# Reshaping a Minibinder for Shikimate Kinase

The target is shikimate kinase from Rhodobacterales, an enzyme that phosphorylates shikimate on the way to the aromatic amino acids. The site spans helices and loops, mixing aromatic and aliphatic side chains with lysines and arginines.

Target sequence: MKLVFIHGAPATGKFTIAQELAALTGGRLFDNHISIDLAKSLFDFGAPGFWELVQDVRIAAVRNASRTALPVMITTSAYSHPLDEPLLEAFESIVSASGGQVLPVFLSCSEEELMTRVGEPSRAARGKITSPQKLKSYLQQNNFAPVPRSNCLCLRTDWAGPKQNARTIADHFALTGQYKTPSA

Starting binder, a helical protein of 65 residues: GISLEELAERWERLRRDPGDEAGWEEFLDALAALTPEEKEEFFDRYDVKEDVLRSFKHFLEYFFD

This is the structural model for those sequences.
């Protein structure tokens, strides 16, 4: 199994690019909110054991997809270094044991573009975090760095649109040349 | 500044009412105002580092994704 690990700070376009990549490759998207929403069905957010369940679900999903030789699995992560490195190591261990590979993709954009995305009407309607100074302060509480892996592909989401970035990912890791374009 | 005990009480209230956007902003502002040393002392004293940082990331993603 090839596990595409799309990561980067909030608002870098991880979910949108992951959707385009899934459409392009026939890969299965397991975004970071699926496990969180599952945990919310059983526990109050942030209650004792909440994040342990989230992590267990993520590991179980990767393990079972890898056992059944799912060709391409696509994940999203607000990876924070070193906080999330144990989860990445678990994914690498599971996937490599079945002869697969983790394919890290780091997404970034300029601070100016992040501020533009914060001001979008859909986000403004949902919350009050519209201050550029507050957003910058909040992002600095975590280290949203690329994973320390030599095969990490780094992309700028302010230099190309989601479809072009998805094509770049697929070409870089050879995800489409050996797999059918969508037949359905 | 806020004392570390008051910050921990705010954290506990947020865990019980995670939809409180104003409460999240107040907590995050207080956390961001700490020195690195004070932040590490808070995390160590209350053993909440992973839970706080993971919840923080999710809160940010909720408003941007």
């Amino acid at each position: 199994m090839k596990l595409v690990f799309i990561h980067g700070a909030p608002a870098t376009g991880k979910f949108t690019i992951a959707q385009e990549l899934a459409a392009l490759t026939g890969g299965r998207l397991f975004d970071n909110h699926i496990s969180i929403d599952l945990a919310k069905s059983l526990f109050d957010f942030g209650a004792p054991g909440f994040w342990e369940l989230v992590q267990d679900v993520r590991i179980a999903a990767v393990r079972n997809a890898s056992r059944t030789a799912l060709p391409v699995m696509i994940t999203t992560s607000a990876y924070s270094h070193p906080l999330d490195e144990p989860l990445l190591e678990a994914f690498e261990s599971i996937v490599s044991a079945s002869g697969g590979q983790v394919l890290p993709v780091f997404l970034s954009c300029s601070e100016e573009e992040l501020m533009t995305r914060v001001g979008e009407p859909s986000r403004a309607a949902r919350g009050k975090i519209t201050s550029p100074q507050k957003l910058k302060s909040y992002l600095q509480q975590n280290n949203f760095a690329p994973v320390p892996r030599s095969n990490c592909l780094c992309l700028r989401t302010d230099w190309a649109g989601p479809k072009q970035n998805a094509r770049t990912i697929a070409d870089h890791f050879a995800l489409t040349g050996q797999y059918k374009t969508p037949s359905a | 500044g806020i004392s570390l005990e008051e910050l921990a009480e705010r954290w506990e209230r947020l865990r019980r009412d995670p939809g409180d956007e104003a409460g999240w902003e107040e907590f995050l502002d207080a956390l961001a105002a700490l020195t690195p040393e004070e932040k590490e002392e808070f995390f160590d004293r209350y053993d909440v580092k992973e839970d706080v940082l993971r919840s923080f990331k999710h809160f940010l993603e909720y408003f941007f994704d």

Every structure and binding effect here is computed, and none is measured at the bench. Each step makes one or more swaps in the template, the best design so far, and is compared with it.

## Step 1: Ala22Glu

Should we expect Ala22Glu to leave binding intact, or change it?

Result: Predicted binding is intact, and the template stays. Neither alanine nor glutamate at this helix 2 position holds a lasting contact with the target.

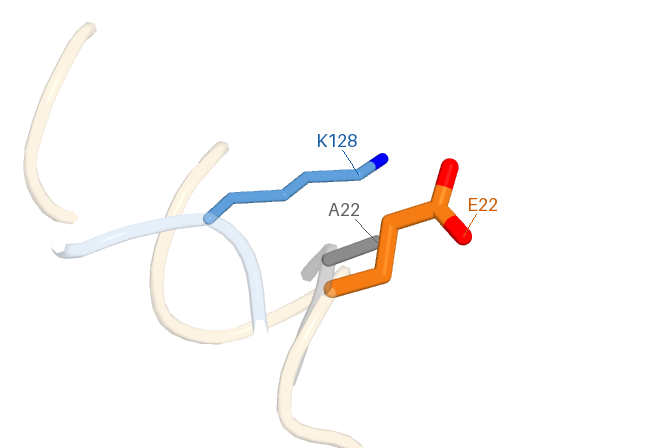
Ala22Glu near target Lys128, with the old side chain gray, the new one orange and the target blue. These views use one predicted model apiece and draw its polar contacts as dashes; the text follows the consensus of the predictions, so the two can differ.

## Step 2: Leu31Ile

Any binding penalty from Leu31Ile?

Result: None; the prediction is a large bonus, and this becomes the template. In helix 2, Leu31 only grazes target Gln141, and isoleucine has no steady partner. Elsewhere, binder Trp24 gains packing on target Gly46, binder Glu25 gains a backbone hydrogen bond with target Tyr138, and some packing on target Phe45 and Pro48 goes. The β-branched side chain may adjust how the helices sit, but its own contacts do not explain the gain.

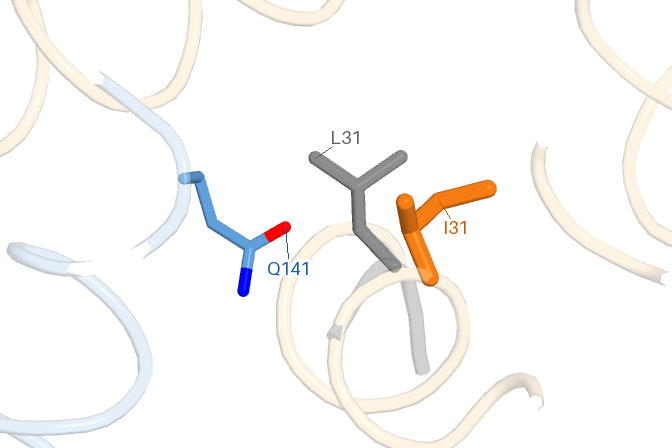
Leu31Ile beside target Gln141.

## Step 3: Glu50Asp and Phe56Ala

Do Glu50Asp and Phe56Ala make this a better binder?

Result: No, a far worse one by prediction, so both are dropped. In helix 4, Asp50 still rests against target Leu83, but Ala56 loses the phenylalanine's packing on target Tyr138 and Gln141. The missing ring is the likelier cause, though the swaps are not separated.

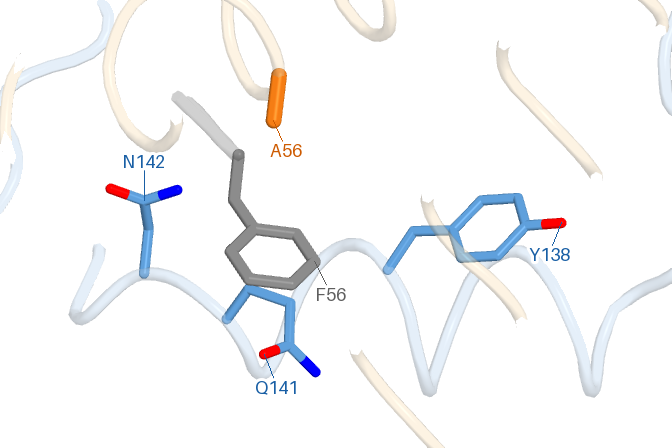
Phe56Ala with target Tyr138, Gln141 and Asn142.

## Step 4: Glu25Arg and Leu60Lys

Should Glu25Arg and Leu60Lys go forward?

Result: No; they are predicted to undermine binding severely, and the binder cannot be placed reliably. In the template, Glu25 forms a salt bridge with target Lys134, while Leu60 nestles against target Pro10, Tyr138 and Leu139. Facing a lysine with arginine could be costly, as could burying a charge among hydrophobic groups.

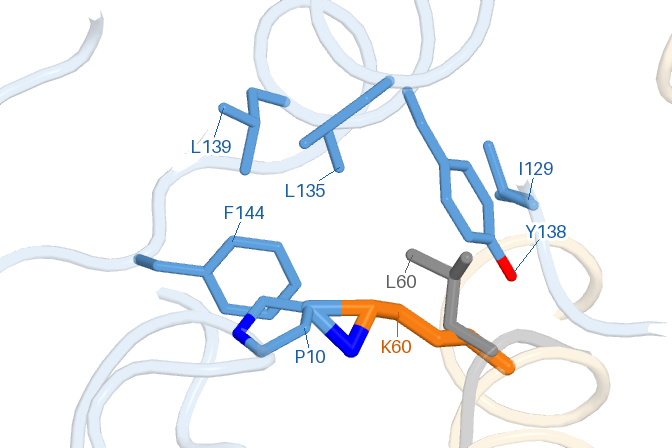
Leu60Lys among target Pro10, Ile129, Tyr138 and Leu139.

## Step 5: Tyr62Phe

Should we expect Tyr62Phe to alter binding, or leave it alone?

Result: Leave it alone, the prediction says, so the template keeps tyrosine. Both rings lie against target Lys40, Phe45 and Phe50. Phenylalanine adds target Ile36 and loses a backbone hydrogen bond with target Lys40. The hydroxyl appears dispensable.

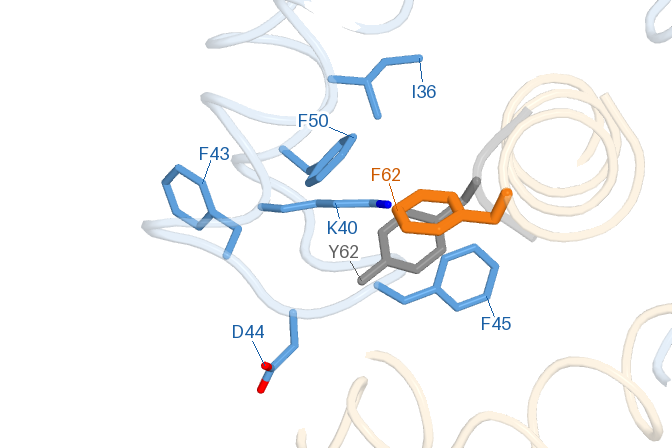
Tyr62Phe with target Ile36, Lys40, Phe45 and Phe50.

## Step 6: His58Asn

Does His58Asn carry a binding penalty?

Result: None is predicted, and no bonus either; histidine stays. In helix 4, His58 both touches and hydrogen-bonds to target Trp51. Asparagine keeps only the packing, so that bond may matter little, or be offset by new contacts such as binder Asp65 with target Asn32.

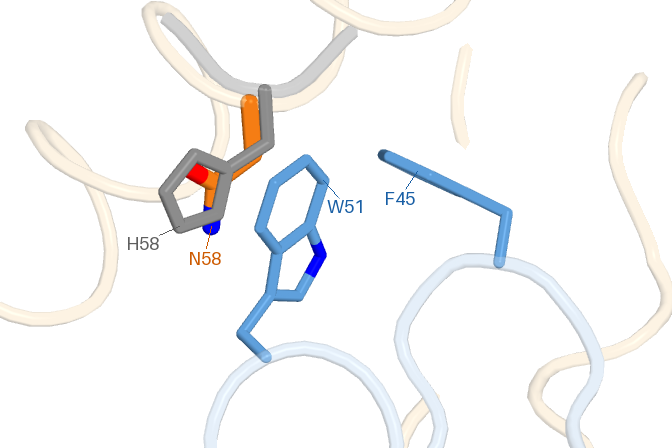
His58Asn beside target Phe45 and Trp51.

## Step 7: Lys39Trp

Does Lys39Trp make this a better binder?

Result: No, it is predicted to be worse and is set aside. From helix 3, Lys39 hydrogen-bonds to target Gln141, which tryptophan merely brushes. A flexible polar side chain probably meets this amide more easily than a bulky ring does.

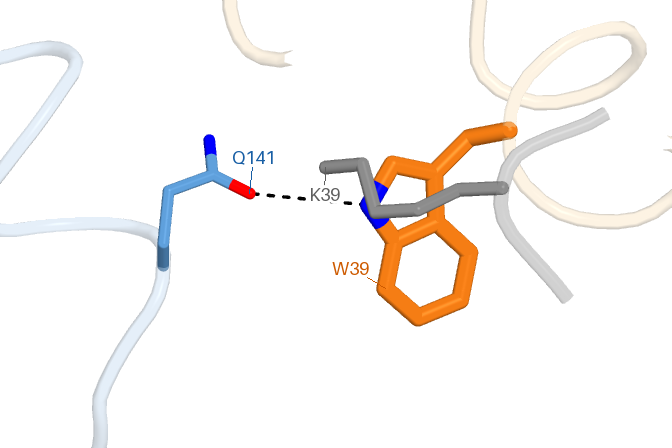
Lys39Trp beside target Gln141.

## Step 8: Leu53Phe and Phe63Met

Do Leu53Phe and Phe63Met belong in the design?

Result: No; predicted binding suffers badly, and no trustworthy arrangement of the complex emerges. The template's Leu53 makes a backbone hydrogen bond with target Asn142, and its Phe63 leans on target Phe45. Added bulk at 53, the lost aromatic pairing at 63, or both could be responsible.

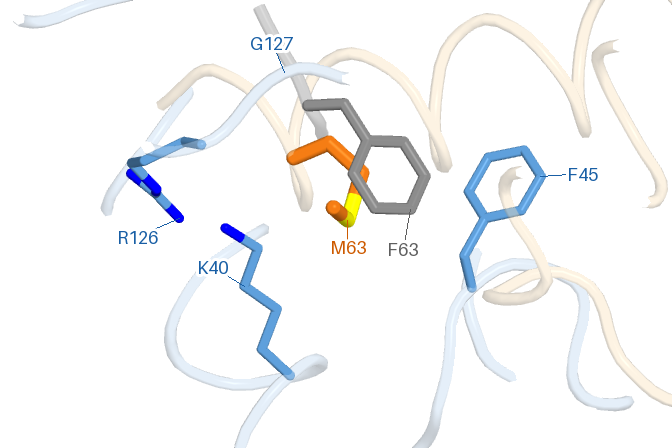
Phe63Met, with the variant laid onto the earlier design's pose, near target Lys40, Phe45, Arg126 and Gly127.

## Step 9: Phe56Gly and Leu60Phe

Should we expect Phe56Gly and Leu60Phe to leave binding intact, or change it?

Result: Change it, much for the worse in the prediction, and the template stands. Gly56 gives up the packing on target Tyr138 and Gln141. Phe60 keeps target Tyr138 but trades Pro10 and Leu139 for Ser137, and the binder shifts position. Glycine may weaken helix 4, and the ring may not fit where leucine does.

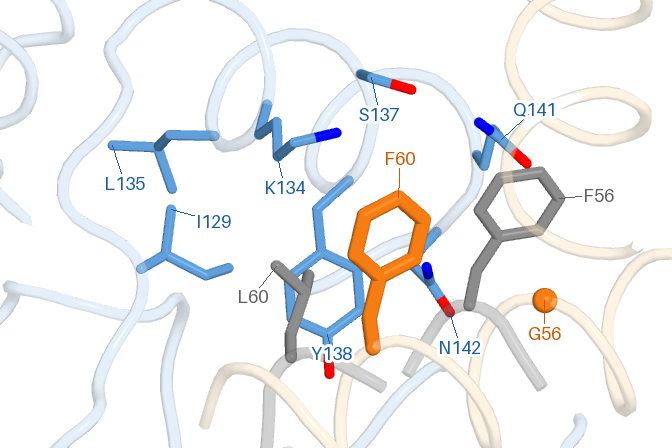
Leu60Phe and Phe56Gly with target Ser137, Tyr138 and Gln141.

## Step 10: Leu53Tyr

Any binding penalty from Leu53Tyr?

Result: Yes, a large predicted penalty, so it is dropped. Tyrosine only skims target Leu83, Gln141 and Asn142, losing the backbone hydrogen bond to Asn142. Neighbouring binder Arg54 also loses its hydrogen bond to target Leu83 and salt bridge with target Asp84. Together with step 8, this suggests that an aromatic ring fits poorly at 53.

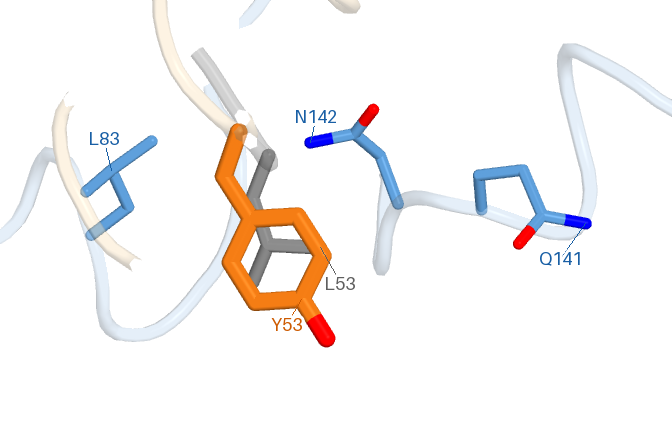
Leu53Tyr with target Leu83, Gln141 and Asn142.

## Step 11: Arg54Thr and Tyr62Trp

Do Arg54Thr and Tyr62Trp improve this binder?

Result: No, predicted binding is far worse, and neither is kept. Thr54 touches target Trp51 but gives up arginine's links to target Leu83 and Asp84. Trp62 contacts target Ile36 and Lys40, leaving the target's Phe45 and Phe50 behind. Either the lost charge pair or the lost ring packing could account for the drop.

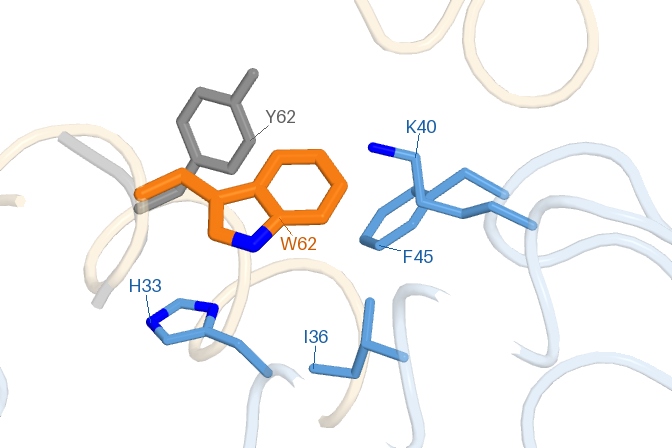
Tyr62Trp, with the old binder laid onto the new pose, near target His33, Ile36, Lys40 and Phe45.

## Step 12: Phe43Tyr and Leu53Gln

Should Phe43Tyr and Leu53Gln go forward?

Result: Yes; the pair is predicted to boost binding and enters the template. In helix 3, Tyr43 just reaches target Gln141, where phenylalanine has no lasting contact. Gln53 preserves the backbone hydrogen bond with target Asn142. More polar groups may suit these target amides, but the contacts change little and neither swap can be credited alone.

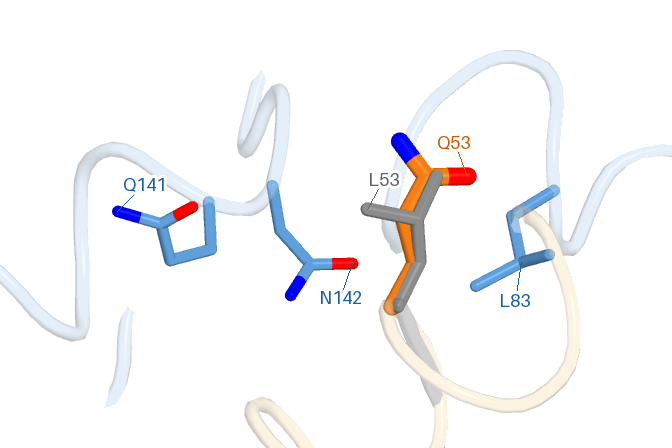
Leu53Gln with target Leu83, Gln141 and Asn142.

## Step 13: Glu21Arg and Ile31Leu

Should we expect binding to hold steady or change with Glu21Arg and Ile31Leu?

Result: It is predicted to fall sharply, so the template stands. In helix 2, Glu21 forms a salt bridge with target Lys128; arginine loses it and only grazes target Gly127 and Ile129. Charge repulsion is plausible. Yet Ile31Leu, with no steady contact before or after, undoes the swap of step 2 and could also explain the fall.

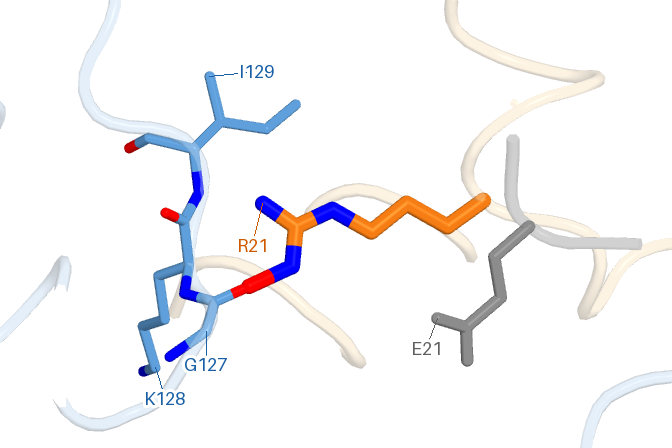
Glu21Arg, with the old binder laid onto the new pose, near target Gly127, Lys128 and Ile129.

## Step 14: Ala22Glu

Any binding penalty from Ala22Glu on this template?

Result: No predicted penalty and no bonus, so alanine stays. Once more, neither side chain engages the target.

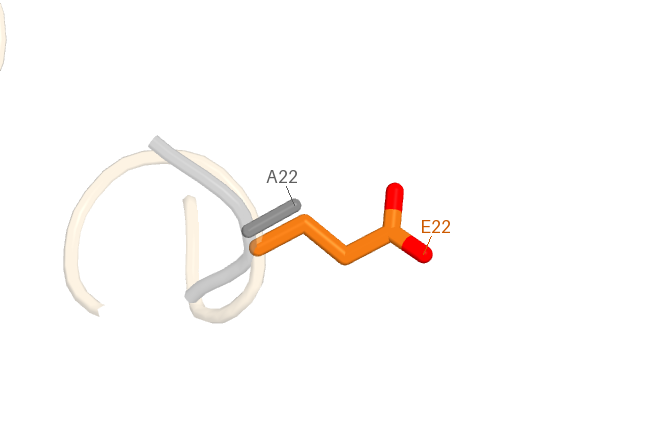
Ala22Glu, with no target residue close enough to draw.

## Step 15: Leu60Ile

Does Leu60Ile make this a better binder?

Result: No, a worse one as modelled, and leucine remains. Both isomers contact target Pro10, Tyr138 and Leu139, but isoleucine exchanges target Ile129 for Phe144, with which binder Lys57 loses contact. Since designs with lysine or phenylalanine here also fare worse, this pocket seems to select for shape as well as hydrophobicity.

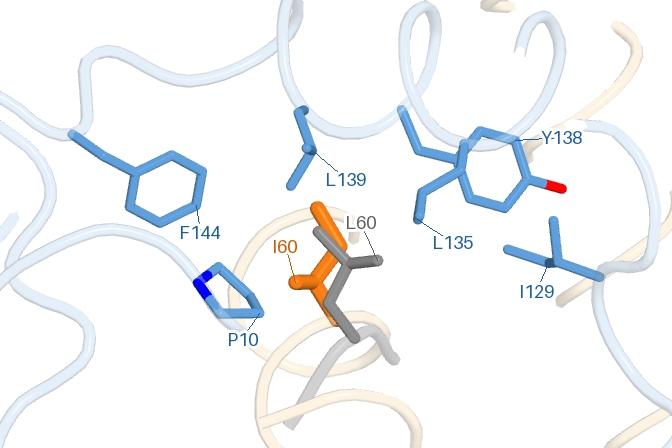
Leu60Ile among target Pro10, Ile129, Tyr138, Leu139 and Phe144.

## Step 16: His58Asn

Should His58Asn join this template?

Result: It is optional; predicted binding is about the same, and histidine is retained. Asparagine stays against target Trp51 but loses the hydrogen bond to it and the contact with target Phe45. That bond again looks inessential.

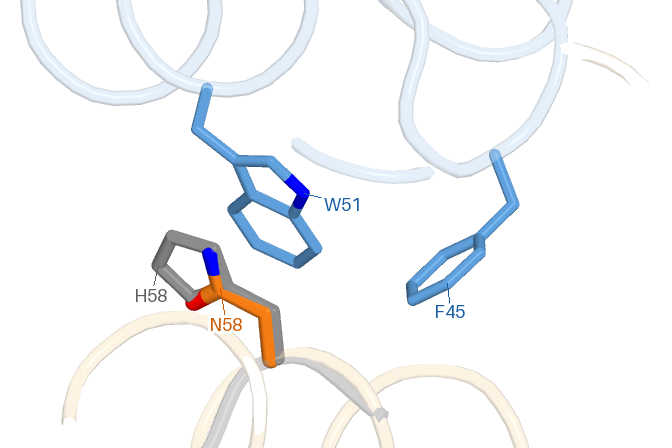
His58Asn with target Phe45 and Trp51.

## Step 17: Tyr62Phe

Should we expect Tyr62Phe to leave this template's binding intact, or change it?

Result: Leave it intact, by prediction, and the template is unchanged. Either ring covers target Lys40, Phe45 and Phe50, which suggests that the ring matters more than its hydroxyl.

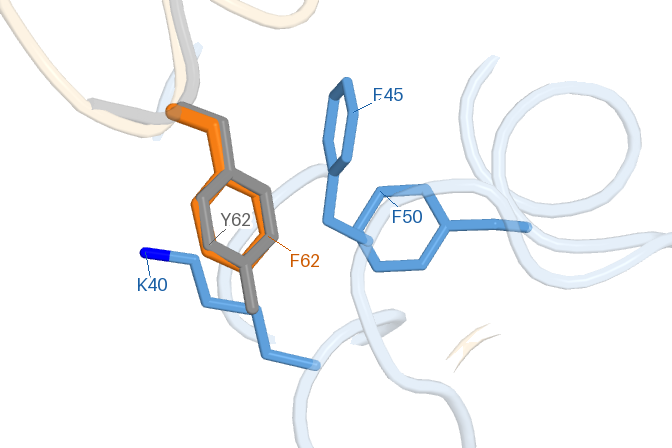
Tyr62Phe with target Lys40, Phe45 and Phe50.

## The final design: Leu31Ile, Phe43Tyr and Leu53Gln

The best design is the template from step 12, predicted to bind far better than the start.

Final sequence: GISLEELAERWERLRRDPGDEAGWEEFLDAIAALTPEEKEEFYDRYDVKEDVQRSFKHFLEYFFD

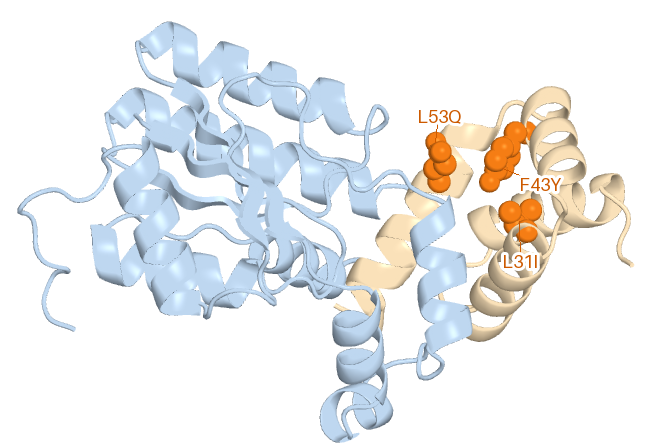
The final complex, with the target pale blue, the binder pale orange and side chains that differ from the start as orange spheres.

## What does this target want?

The predictions favor a hydrophobic face on binder helix 4. Phe56 lies on target Tyr138 and Gln141, and Leu60 fits among target Pro10, Ile129, Tyr138 and Leu139. Tyrosine or phenylalanine at 62 covers target Phe45 and Phe50. Binder Phe59, Phe63 and Phe64 extend this face, though none is varied alone.

Around it, they favor complementary polar groups: binder Glu21 facing target Lys128, binder Glu25 and Asp29 facing target Lys134, binder Lys39 reaching target Gln141, and binder Arg54 at the backbone of target Leu83. Of these, only Lys39 is tested by itself. They also favor binder Ile31, despite its lack of direct contact, and Tyr43 together with Gln53. Position 22 tolerates glutamate, and 58 tolerates asparagine.

The predictions argue directly against tryptophan at 39, tyrosine at 53 and isoleucine at 60. Less certainly, because the swaps come in pairs, they discourage removing the ring at 56, enlarging it at 62, placing charge or bulk at 60, and pointing arginines at the target's lysines.